# Binder side chains at a mixed nonpolar and charged site on a capsid protein

The site on this N4-gp56 family major capsid protein sets aromatic and aliphatic side chains among lysines, arginines and acidic residues. A binder must cover the nonpolar surface while leaving nearby charges either a partner or access to water. The starting design is a 70-residue minibinder with three helices.

Target sequence: MVVNYASKFDTKVDERFAKEALSTGIINQDFDFTGVDTVKVYSVPTSKMNDYTTSGVNRYGTAEELGNTVQTMVLTKDRSFTFTIDKKSEQDTNGVMEAGKALARQLSEVVIPEVDTYRFATIVAGAAPEHVKTAAITKDDAYEAVLDGQVALTDAFIPVAGRVLHVSPKFYKLIKLDPTFVKNSDLGQEITIKGQVGMIDGLPVVLTPTSRLPQNVEFVIAHPVATTSPVKLEDYKIHDNPPGINGKLVEGRIRYDAFVLDNKKKAIYVHKSA

Starting binder sequence: DSFFGLSEENERKFRRYFREVLAEFGGDEDDVQAAFFAAFLAMPADEFDPDEARELARELLEERRRERRQ

Predicted structure:
Amino acid sequence: MVVNYASKFDTKVDERFAKEALSTGIINQDFDFTGVDTVKVYSVPTSKMNDYTTSGVNRYGTAEELGNTVQTMVLTKDRSFTFTIDKKSEQDTNGVMEAGKALARQLSEVVIPEVDTYRFATIVAGAAPEHVKTAAITKDDAYEAVLDGQVALTDAFIPVAGRVLHVSPKFYKLIKLDPTFVKNSDLGQEITIKGQVGMIDGLPVVLTPTSRLPQNVEFVIAHPVATTSPVKLEDYKIHDNPPGINGKLVEGRIRYDAFVLDNKKKAIYVHKSA
Amino acid sequence: DSFFGLSEENERKFRRYFREVLAEFGGDEDDVQAAFFAAFLAMPADEFDPDEARELARELLEERRRERRQ
């Protein structure tokens, strides 16, 4: 018998969390970690094409045995937070209003940034090596660098629809100053995701704080097909006047992780300045 | 910052709704408190809606009641 409110809230909390996170546009929601810490993903490869023959015993060519690969995804991040609500603040709702305000602020200002930072670190680390470019960027080549990323993703057969461009503030400045971007810009007004500041080459552009990106990462182009990142809020507790505290102590636990699917690593393109 | 800008009207609604739900659920303060805190987790810090928070909390309390009967 399950009696934990946090487990009953998973859908609602996930929906609200996703609305505030900057990484949401590149996170696949197809994997369910409810009630489990482990999910397995099977990858079925394809077979090459053969010329057909009109006679003989191998009309379709020699049969190729398809092997399966298995990716096991295990949640590893187990984090907690705690804070106090002093007694003066408790009076009208047994401290619920005051604790709720502080909890919402903790979520928005601490928890979500931590998860975003981890997600971007995992996504960048999981990109296929041939999709990681290291080169200094200037205002003269910033737009070309984005287009090179688009070339790589398209040549890897990654759907154009669903790609999202995450940019550091420094890179966003460089691309806005790039003469080739100014002449060819189609910055639209369609805003479809949280943190989007416009469109570049048909990509929704999300301005991403430098602190949420790995060191030296200037931009990332990613498609959500490559990733999953479950978040579970658990063990939510409120203690009345615990030892040494005149008021309430609020505690929460969050379990999360982020994963790049082994067979979809080419759906991520990363540009590092060094 | 944005969370602390909650209007006086929305604070009054939230306080009223908490008391109403507490009475509706037989004075089970621990459950009601937990349900409302979870509703706060579901809300964006800069867009708090006390009507939605009440609905979320009541849904959770009703679902827990059904599970306790089984």
């Amino acid at each position: 018998m399950v009696v934990n409110y946090a487990s009953k809230f998973d859908t609602k909390v996930d929906e609200r969390f996703a609305k505030e996170a900057l990484s949401t546009g590149i996170i696949n929601q197809d994997f369910d970690f409810t009630g489990v810490d482990t999910v397995k993903v099977y990858s079925v490869p394809t077979s090459k094409m053969n010329d057909y023959t009109t006679s003989g015993v191998n009309r379709y060519g020699t049969a190729e045995e398809l092997g399966n690969t298995v990716q096991t995804m295990v949640l590893t991040k187990d984090r907690s937070f705690t804070f106090t609500i002093d007694k003066k603040s408790e009076q009208d709702t047994n401290g619920v209003m005051e604790a709720g305000k502080a909890l919402a602020r903790q979520l928005s200002e601490v928890v979500i940034p931590e998860v975003d930072t981890y997600r971007f670190a995992t996504i960048v680390a999981g990109a296929a090596p041939e999709h990681v470019k290291t080169a200094a960027i200037t205002k003269d080549d910033a737009y070309e660098a984005v287009l090179d990323g688009q070339v790589a993703l398209t040549d890897a057969f990654i759907p154009v629809a669903g790609r999202v461009l995450h940019v550091s503030p420094k890179f966003y400045k460089l691309i806005k100053l790039d003469p080739t971007f100014v002449k060819n810009s189609d910055l639209g007004q369609e805003i479809t995701i949280k943190g989007q500041v416009g469109m570049i080459d048909g990509l929704p552009v999300v301005l991403t704080p430098t602190s949420r990106l790995p060191q030296n990462v200037e931009f990332v182009i990613a498609h959500p097909v490559a990733t999953t990142s479950p978040v579970k809020l658990e063990d939510y507790k409120i203690h009345d006047n615990p030892p040494g505290i005149n008021g309430k102590l609020v505690e929460g636990r969050i379990r999360y992780d982020a994963f790049v699917l082994d067979n979809k690593k080419k759906a991520i393109y990363v540009h590092k300045s060094a | 910052d944005s969370f602390f800008g909650l209007s006086e009207e929305n604070e009054r609604k939230f306080r009223r709704y908490f008391r109403e739900v507490l009475a509706e659920f037989g004075g089970d303060e621990d459950d009601v408190q937990a349900a409302f805190f979870a509703a706060f987790l579901a809300m964006p810090a800069d867009e708090f809606d006390p009507d939605e928070a009440r609905e979320l909390a009541r849904e959770l309390l009703e679902e827990r009641r059904r599970e306790r009967r089984q």

All structures and outcomes here are model predictions, and none has been tested by experiment.

At the start, binder helix 1 lies against target Thr93, Val96 and Met97, with salt bridges from binder Glu11 to target Lys101 and from binder Arg15 to target Asp92. Helix 2 presents Phe37 and Leu41 to the surface around target Tyr236, and helix 3 meets the target's N-terminal segment. Each candidate is made from the working design, the best one so far, and compared with it. Mutations always refer to the binder.

## The central helix and its neighbours

Candidate 1 carries A35L and L41A. With these installed, the design is predicted to be an inferior binder. In the working design, binder Ala35 touches target Tyr5, and binder Leu41 rests against target Leu103, Leu233 and Tyr236. The mutations add bulk at the first site and remove it at the second. The candidate has no reliable pose, and neither change can be blamed alone.

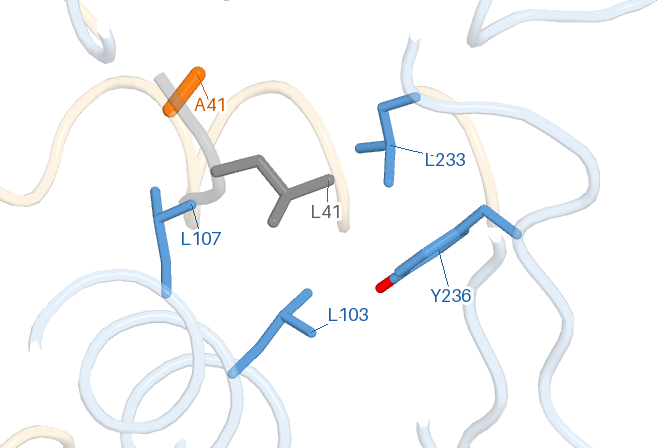
L41A laid onto the earlier pose near target Leu103, Leu233 and Tyr236, with the old side chain gray, the new one orange and target residues blue. Each close-up shows one of several predicted models, with close polar atoms joined by dashes; the text goes by what most predictions agree on, which may be fewer bonds.

Candidate 2 combines F14I and F37Y, and their predicted effect on binding is negative. Binder Phe14 covers target Thr93, Val96 and Met97, while binder Phe37 meets target Ala99, Tyr236 and Ile238. Isoleucine gives up a broad aromatic face, and tyrosine brings a hydroxyl into largely nonpolar surroundings. Either could be costly, but the new contacts are uncertain. Both phenylalanines stay.

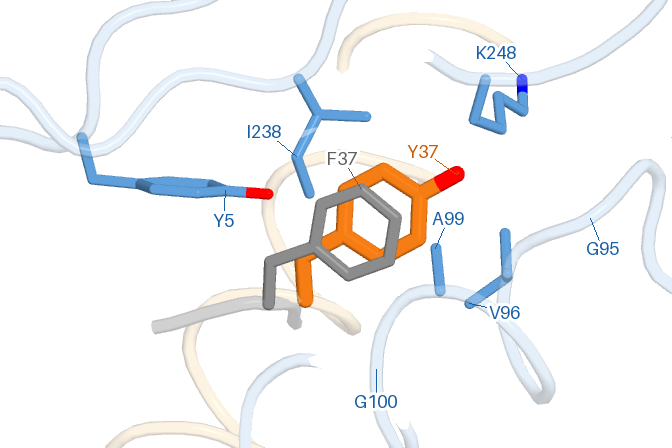
F37Y among target residues including Val96, Ala99, Gly100 and Ile238.

## Helix 3 and the rim of the site

Candidate 3 has R64I alone, for which weaker binding to the target is computed. Binder Arg64 lies along target Val3 and Tyr5, whereas the isoleucine variant cannot be placed with confidence. A long, flexible side chain with a polar tip may suit this target loop better than a short, branched one.

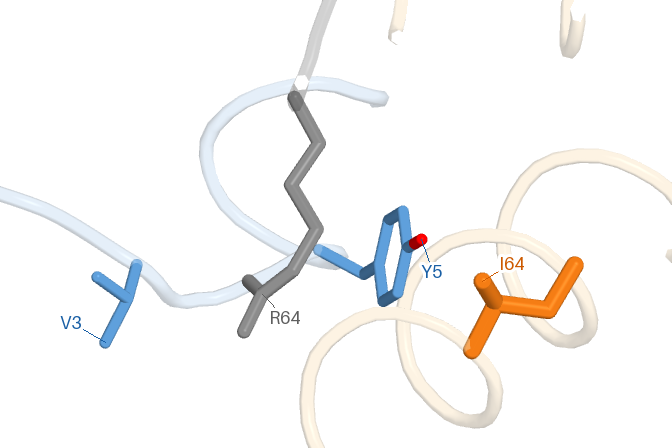
R64I laid onto the earlier pose beside target Val3 and Tyr5.

Candidate 4 introduces E59Q, and the predicted binding verdict is an improvement. Neither glutamate nor glutamine holds a lasting target contact at this helix 3 position. Elsewhere, binder Gln33 and Ala34 now reach target Met1, and binder Phe40 reaches target Lys101. Removing a negative charge may alter how the helices settle, though local contacts do not explain the gain. E59Q enters the working design.

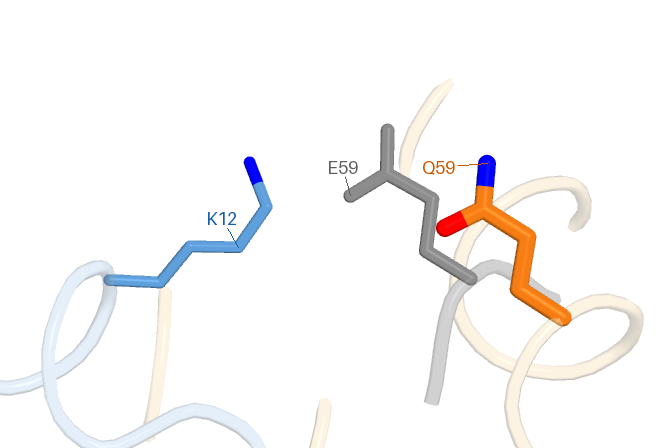
E59Q shown with target Lys12.

Candidate 5 applies F4Y, E11F and D30F, which yield a far looser binder in the model. Beforehand, binder Phe4 contacts target Arg105 and Glu109, binder Asp30 touches target Met1, and binder Glu11 lies on target Met97 while pairing with Lys101. No dependable pose emerges afterward. Phenylalanine cannot keep that salt bridge, which is one plausible cost among the three changes.

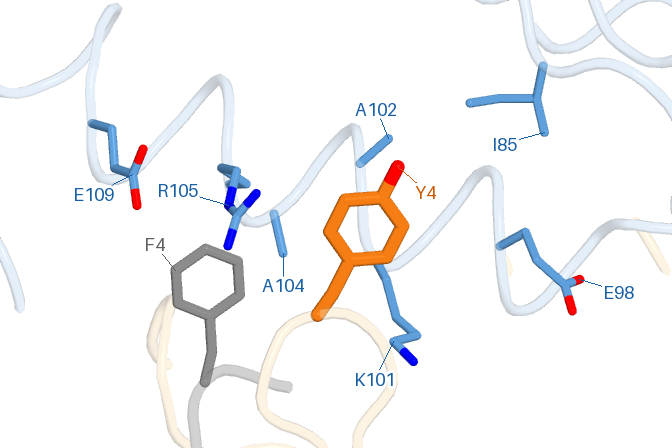
F4Y laid onto the earlier pose near target Lys101, Ala104, Arg105 and Glu109.

With D31I and R64T, candidate 6 is expected to bind less tightly. Binder Asp31 only grazes target Val3 and Tyr5, and binder Arg64 now just brushes that tyrosine. Such light contacts explain little, and the candidate's placement is uncertain. As in candidate 3, a branched residue replaces Arg64, although here the loss of the aspartate may also matter.

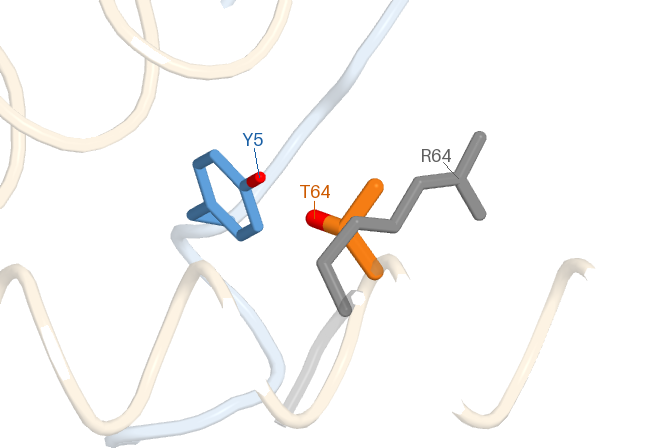
R64T laid onto the earlier pose next to target Tyr5.

## The surface around target Phe9 and Tyr236

Candidate 7 has A38S and L41A installed and is predicted to be a far inferior binder. Binder Ala38 makes only glancing contact with target Tyr5, but binder Leu41 reaches target Ala6, Val13, Leu103, Leu233 and Tyr236. Trimming the leucine while adding a hydroxyl nearby may leave this nonpolar patch poorly covered in this background. There is no trustworthy pose to confirm it.

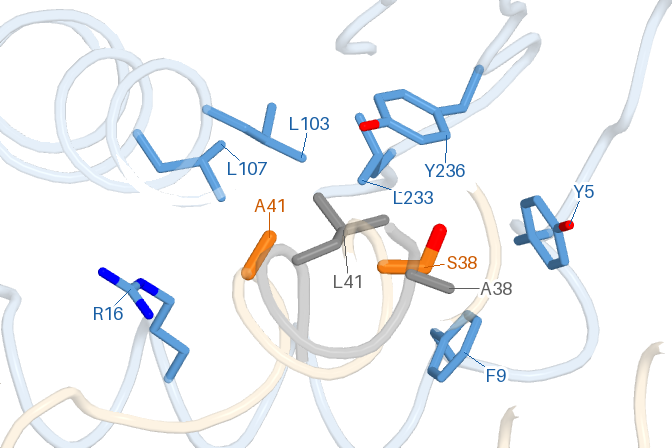
L41A and A38S with target residues including Tyr5, Phe9, Leu103, Leu233 and Tyr236.

Candidate 8 pairs A38S with L60E, and the modelled effect on binding is negative. Binder Leu60 lies against target Tyr5, Lys8 and Phe9, so both mutations put polar groups where nonpolar ones faced the target's N-terminal segment. Polar groups are costly to take out of water unless they find partners. That may be the difficulty here, but the new arrangement is unresolved.

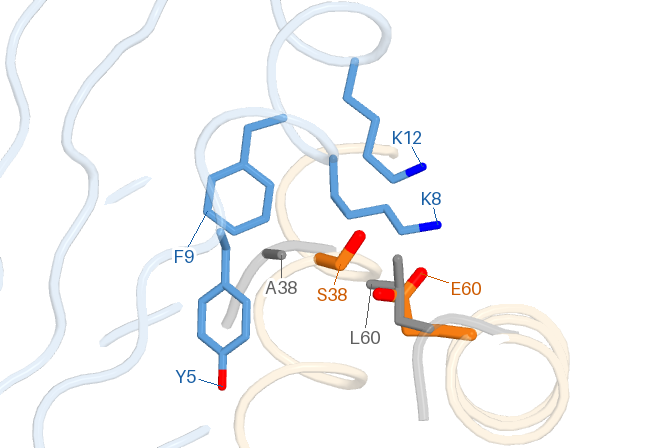
L60E and A38S near target Tyr5, Lys8, Phe9 and Lys12.

Candidate 9 carries V21L and L41A, for which tighter binding to the target is computed. Position 21, in binder helix 1, has no persistent target contact before or after. Binder Ala41 keeps only target Tyr236 from the leucine's packing partners, and its backbone hydrogen bonds to target Arg16. Binder Arg15 loses a salt bridge to target Glu98, and binder Gln33 and Ala34 leave target Met1.

L41A also appears in candidates 1 and 7, so its company evidently matters. The larger Leu21 may adjust packing within the binder so that alanine is accommodated, but no candidate isolates either mutation. Both are carried forward.

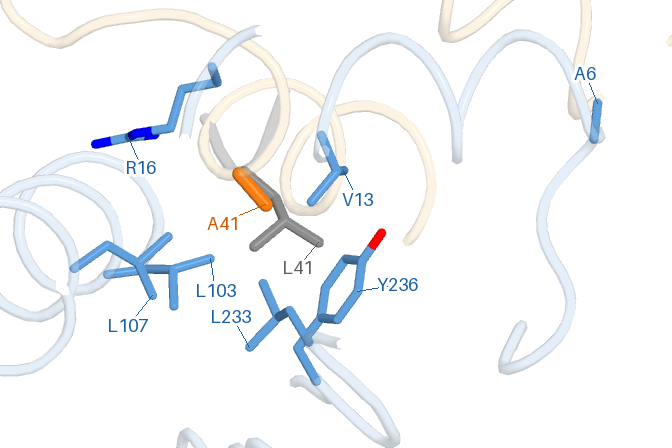
L41A with target residues including Val13, Arg16, Leu103 and Tyr236.

Candidate 10 combines Y17K, A38S and L60E, and the verdict on predicted binding is that it improves. Binder position 17 makes no sustained target contact as tyrosine or lysine. Binder Ala38 and Leu60 both start against target Tyr5 and Phe9. In their place, Ser38 hydrogen bonds to the backbone of target Ala6 and fits against Ala6, Phe9 and Tyr236, while Glu60 contacts target Ala6 and Lys8 and hydrogen bonds to the Lys8 backbone.

Binder Asp30, Ala39 and Ala42 also gain contacts with target Met1, Phe9 and Val13, respectively, while binder Met43 loses its backbone hydrogen bond to target Arg16. The polar pair from candidate 8 has clear partners here, perhaps enabled by Y17K, the inherited V21L and L41A, or some combination. All three mutations join the working design.

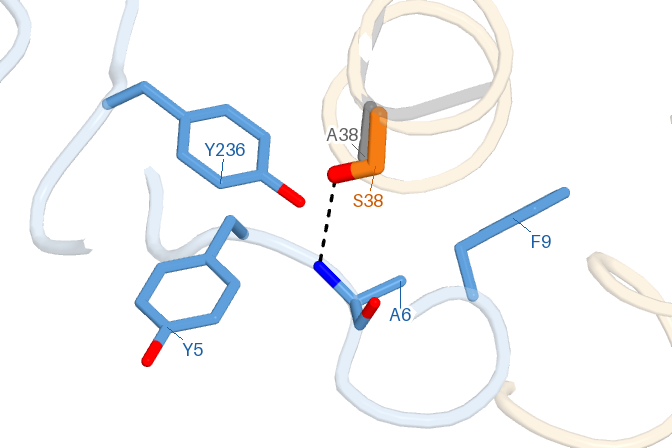
A38S beside target Tyr5, Ala6, Phe9 and Tyr236.

## Aromatic packing across the interface

Candidate 11 applies F4L, F36A and L56F, which are predicted to yield a much looser binder. In the working design, binder Phe4 leans on target Arg105, binder Leu56 meets target Phe9, and binder Phe36 skims target Val96. The candidate finds no convincing pose. Losing Phe36 could weaken the binder's own core, and a ring at 56 could crowd target Phe9, but these effects cannot be separated from F4L.

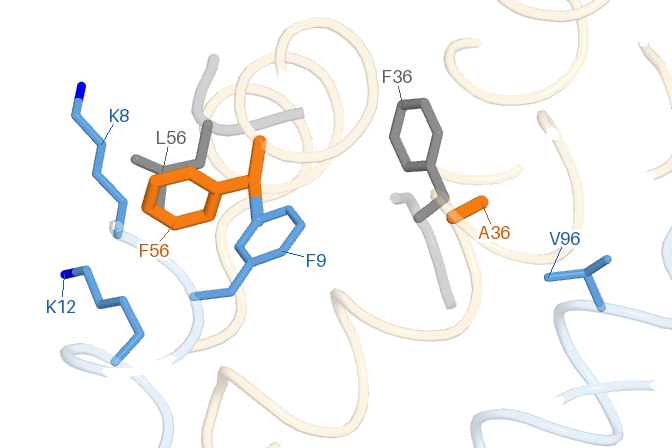
L56F and F36A with target Lys8, Phe9, Lys12 and Val96.

With F37W, M43W and A45L, candidate 12 is expected to bind far less tightly. Binder Phe37 is enclosed by target Ala99, Gly100, Leu103, Tyr236, Lys237, Ile238 and Val250, whereas binder loop residues Met43 and Ala45 hardly engage the target. All three replacements are larger, and their contacts are undetermined. Tryptophan may overfill the pocket at 37, though the loop changes could contribute.

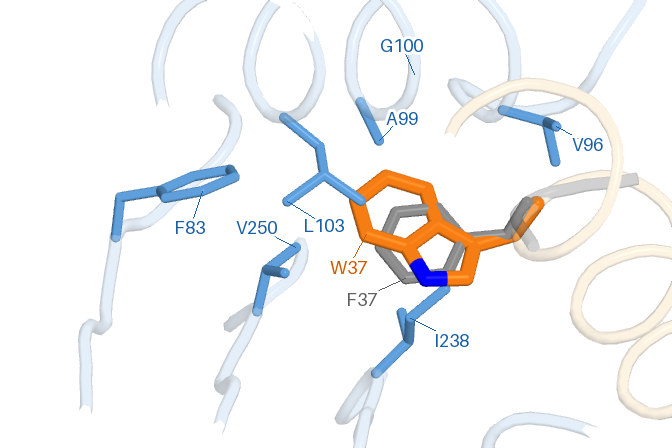
F37W among target residues including Ala99, Gly100, Leu103, Ile238 and Val250.

## The target's N-terminal segment and the binder's flanks

Candidate 13 restores the original leucine through E60L and, with it installed, is modelled as a far inferior binder. Leucine cannot make the side-chain hydrogen bond from binder Glu60 to the backbone of target Lys8, and the pose becomes unreliable. This single mutation shows that the predictions depend strongly on glutamate in this background. Leucine serves in earlier working designs, so the preference probably arises with the surrounding changes.

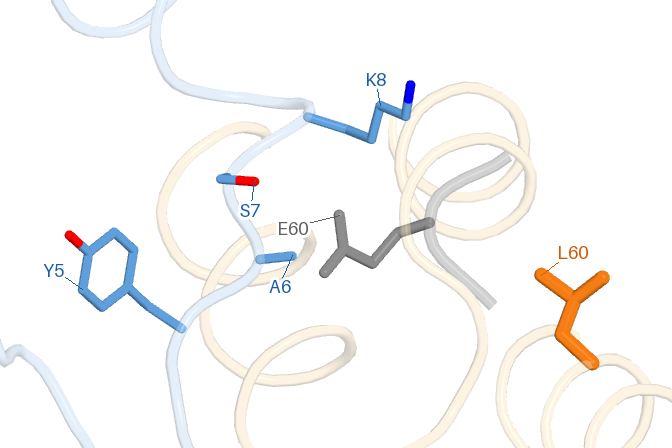
E60L laid onto the earlier pose beside target Tyr5, Ala6, Ser7 and Lys8.

Candidate 14 contains A35F, A42W and L56V, whose computed effect on binding is strongly negative. Binder Ala42 nestles against target Phe9, Lys12 and Val13, binder Ala35 lightly meets target Ala6 and Phe9, and binder Leu56 also contacts that ring. Large aromatics may hold helix 2 away from the target, while valine shortens the reach from helix 3. Without a credible pose, both remain inferences.

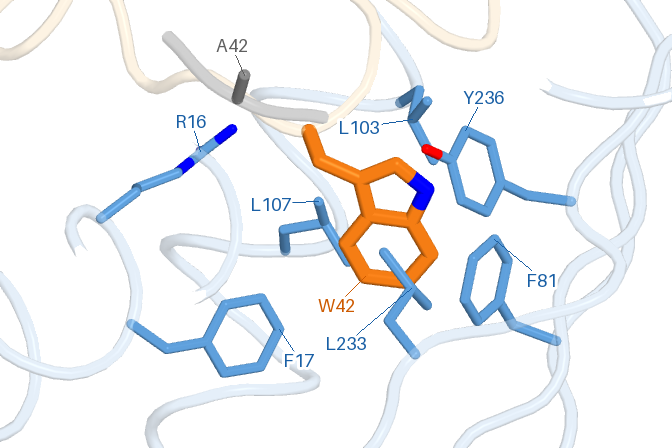
A42W laid onto the earlier pose near target Arg16, Phe17, Leu107, Leu233 and Tyr236.

Candidate 15 carries F4Q and Q59Y, and much weaker binding to the target is computed. Binder Phe4 rests on target Arg105, and binder Gln59 by now lies against target Lys8. Neither replacement can be placed reliably. Every candidate that alters Phe4 fares much worse, which suggests that its plain aromatic ring is useful, but each also has other mutations.

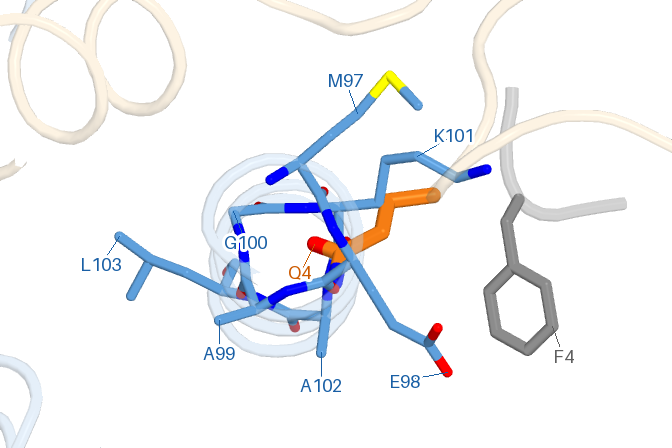
F4Q laid onto the earlier pose along target Met97 through Leu103.

Candidate 16 introduces A41Q, and the predicted binding verdict is much worse. Binder Ala41 touches target Tyr236 and hydrogen bonds through its backbone to target Arg16. With glutamine, the binder adopts a different pose. Gln41 lies against target Lys8, Phe9 and Thr11, hydrogen bonds to target Asp10 and the backbones of Ser7 and Thr11, and uses its own backbone to bond to target Lys12. A long polar side chain probably fits poorly in the original nonpolar site, and its new hydrogen bonds apparently do not repay the move. Ala41 stays.

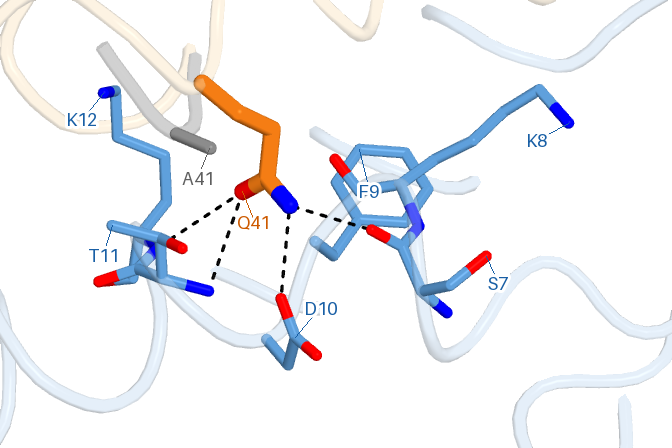
A41Q with the old binder laid onto the new pose, beside target Ser7 through Lys12.

## The interface as a whole

The best design is candidate 10, which carries Y17K, V21L, A38S, L41A, E59Q and L60E. It has a confidently modelled interface and is predicted to bind far better than the starting design.

Final binder sequence: DSFFGLSEENERKFRRKFRELLAEFGGDEDDVQAAFFSAFAAMPADEFDPDEARELARQELEERRRERRQ

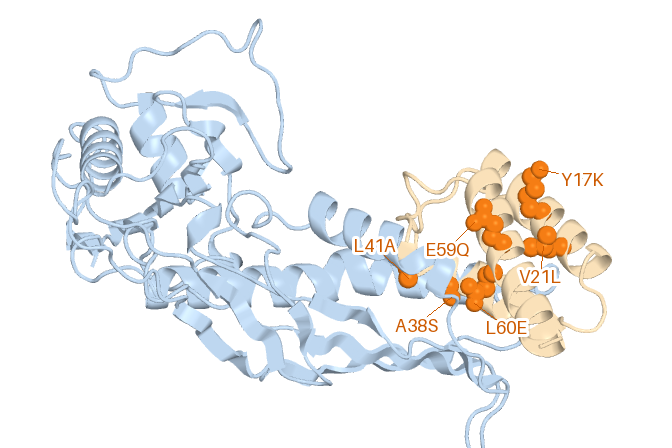
The whole final complex, with the target pale blue, the binder pale orange and side chains that differ from the start as orange spheres.

The predictions favor a nonpolar centre, with binder Phe37 in the pocket by target Leu103, Tyr236 and Ile238, and binder Phe14, Phe18 and Phe40 covering the stretch from target Thr93 to Ala104. Binder Phe4 against target Arg105 and binder Leu56 against target Phe9 extend that packing. Around it, binder Glu11, Glu47, Glu52 and Glu63 pair with target Lys101, Lys19, Lys12 and Lys8, respectively, and binder Arg15 pairs with target Asp92.

Facing the target's N-terminal segment, the predictions favor small residues at binder positions 35, 41 and 42, together with Ser38, Glu60 and Arg64 to hydrogen bond to the target backbone. Neutral glutamine is preferred to glutamate at 59. Some of these preferences are conditional, since Ala41 is favored only in designs with Leu21, and Ser38 and Glu60 only in one that also has Lys17. The changes to avoid, on these predictions, are added bulk on the contact face of helix 2, glutamine at 41, and leucine at 60 once the backbone hydrogen bonds are in place. Replacing Arg64 with a short branched residue is also disfavored, as is replacing the interface phenylalanines or Glu11, though the evidence for those comes only from combined mutations.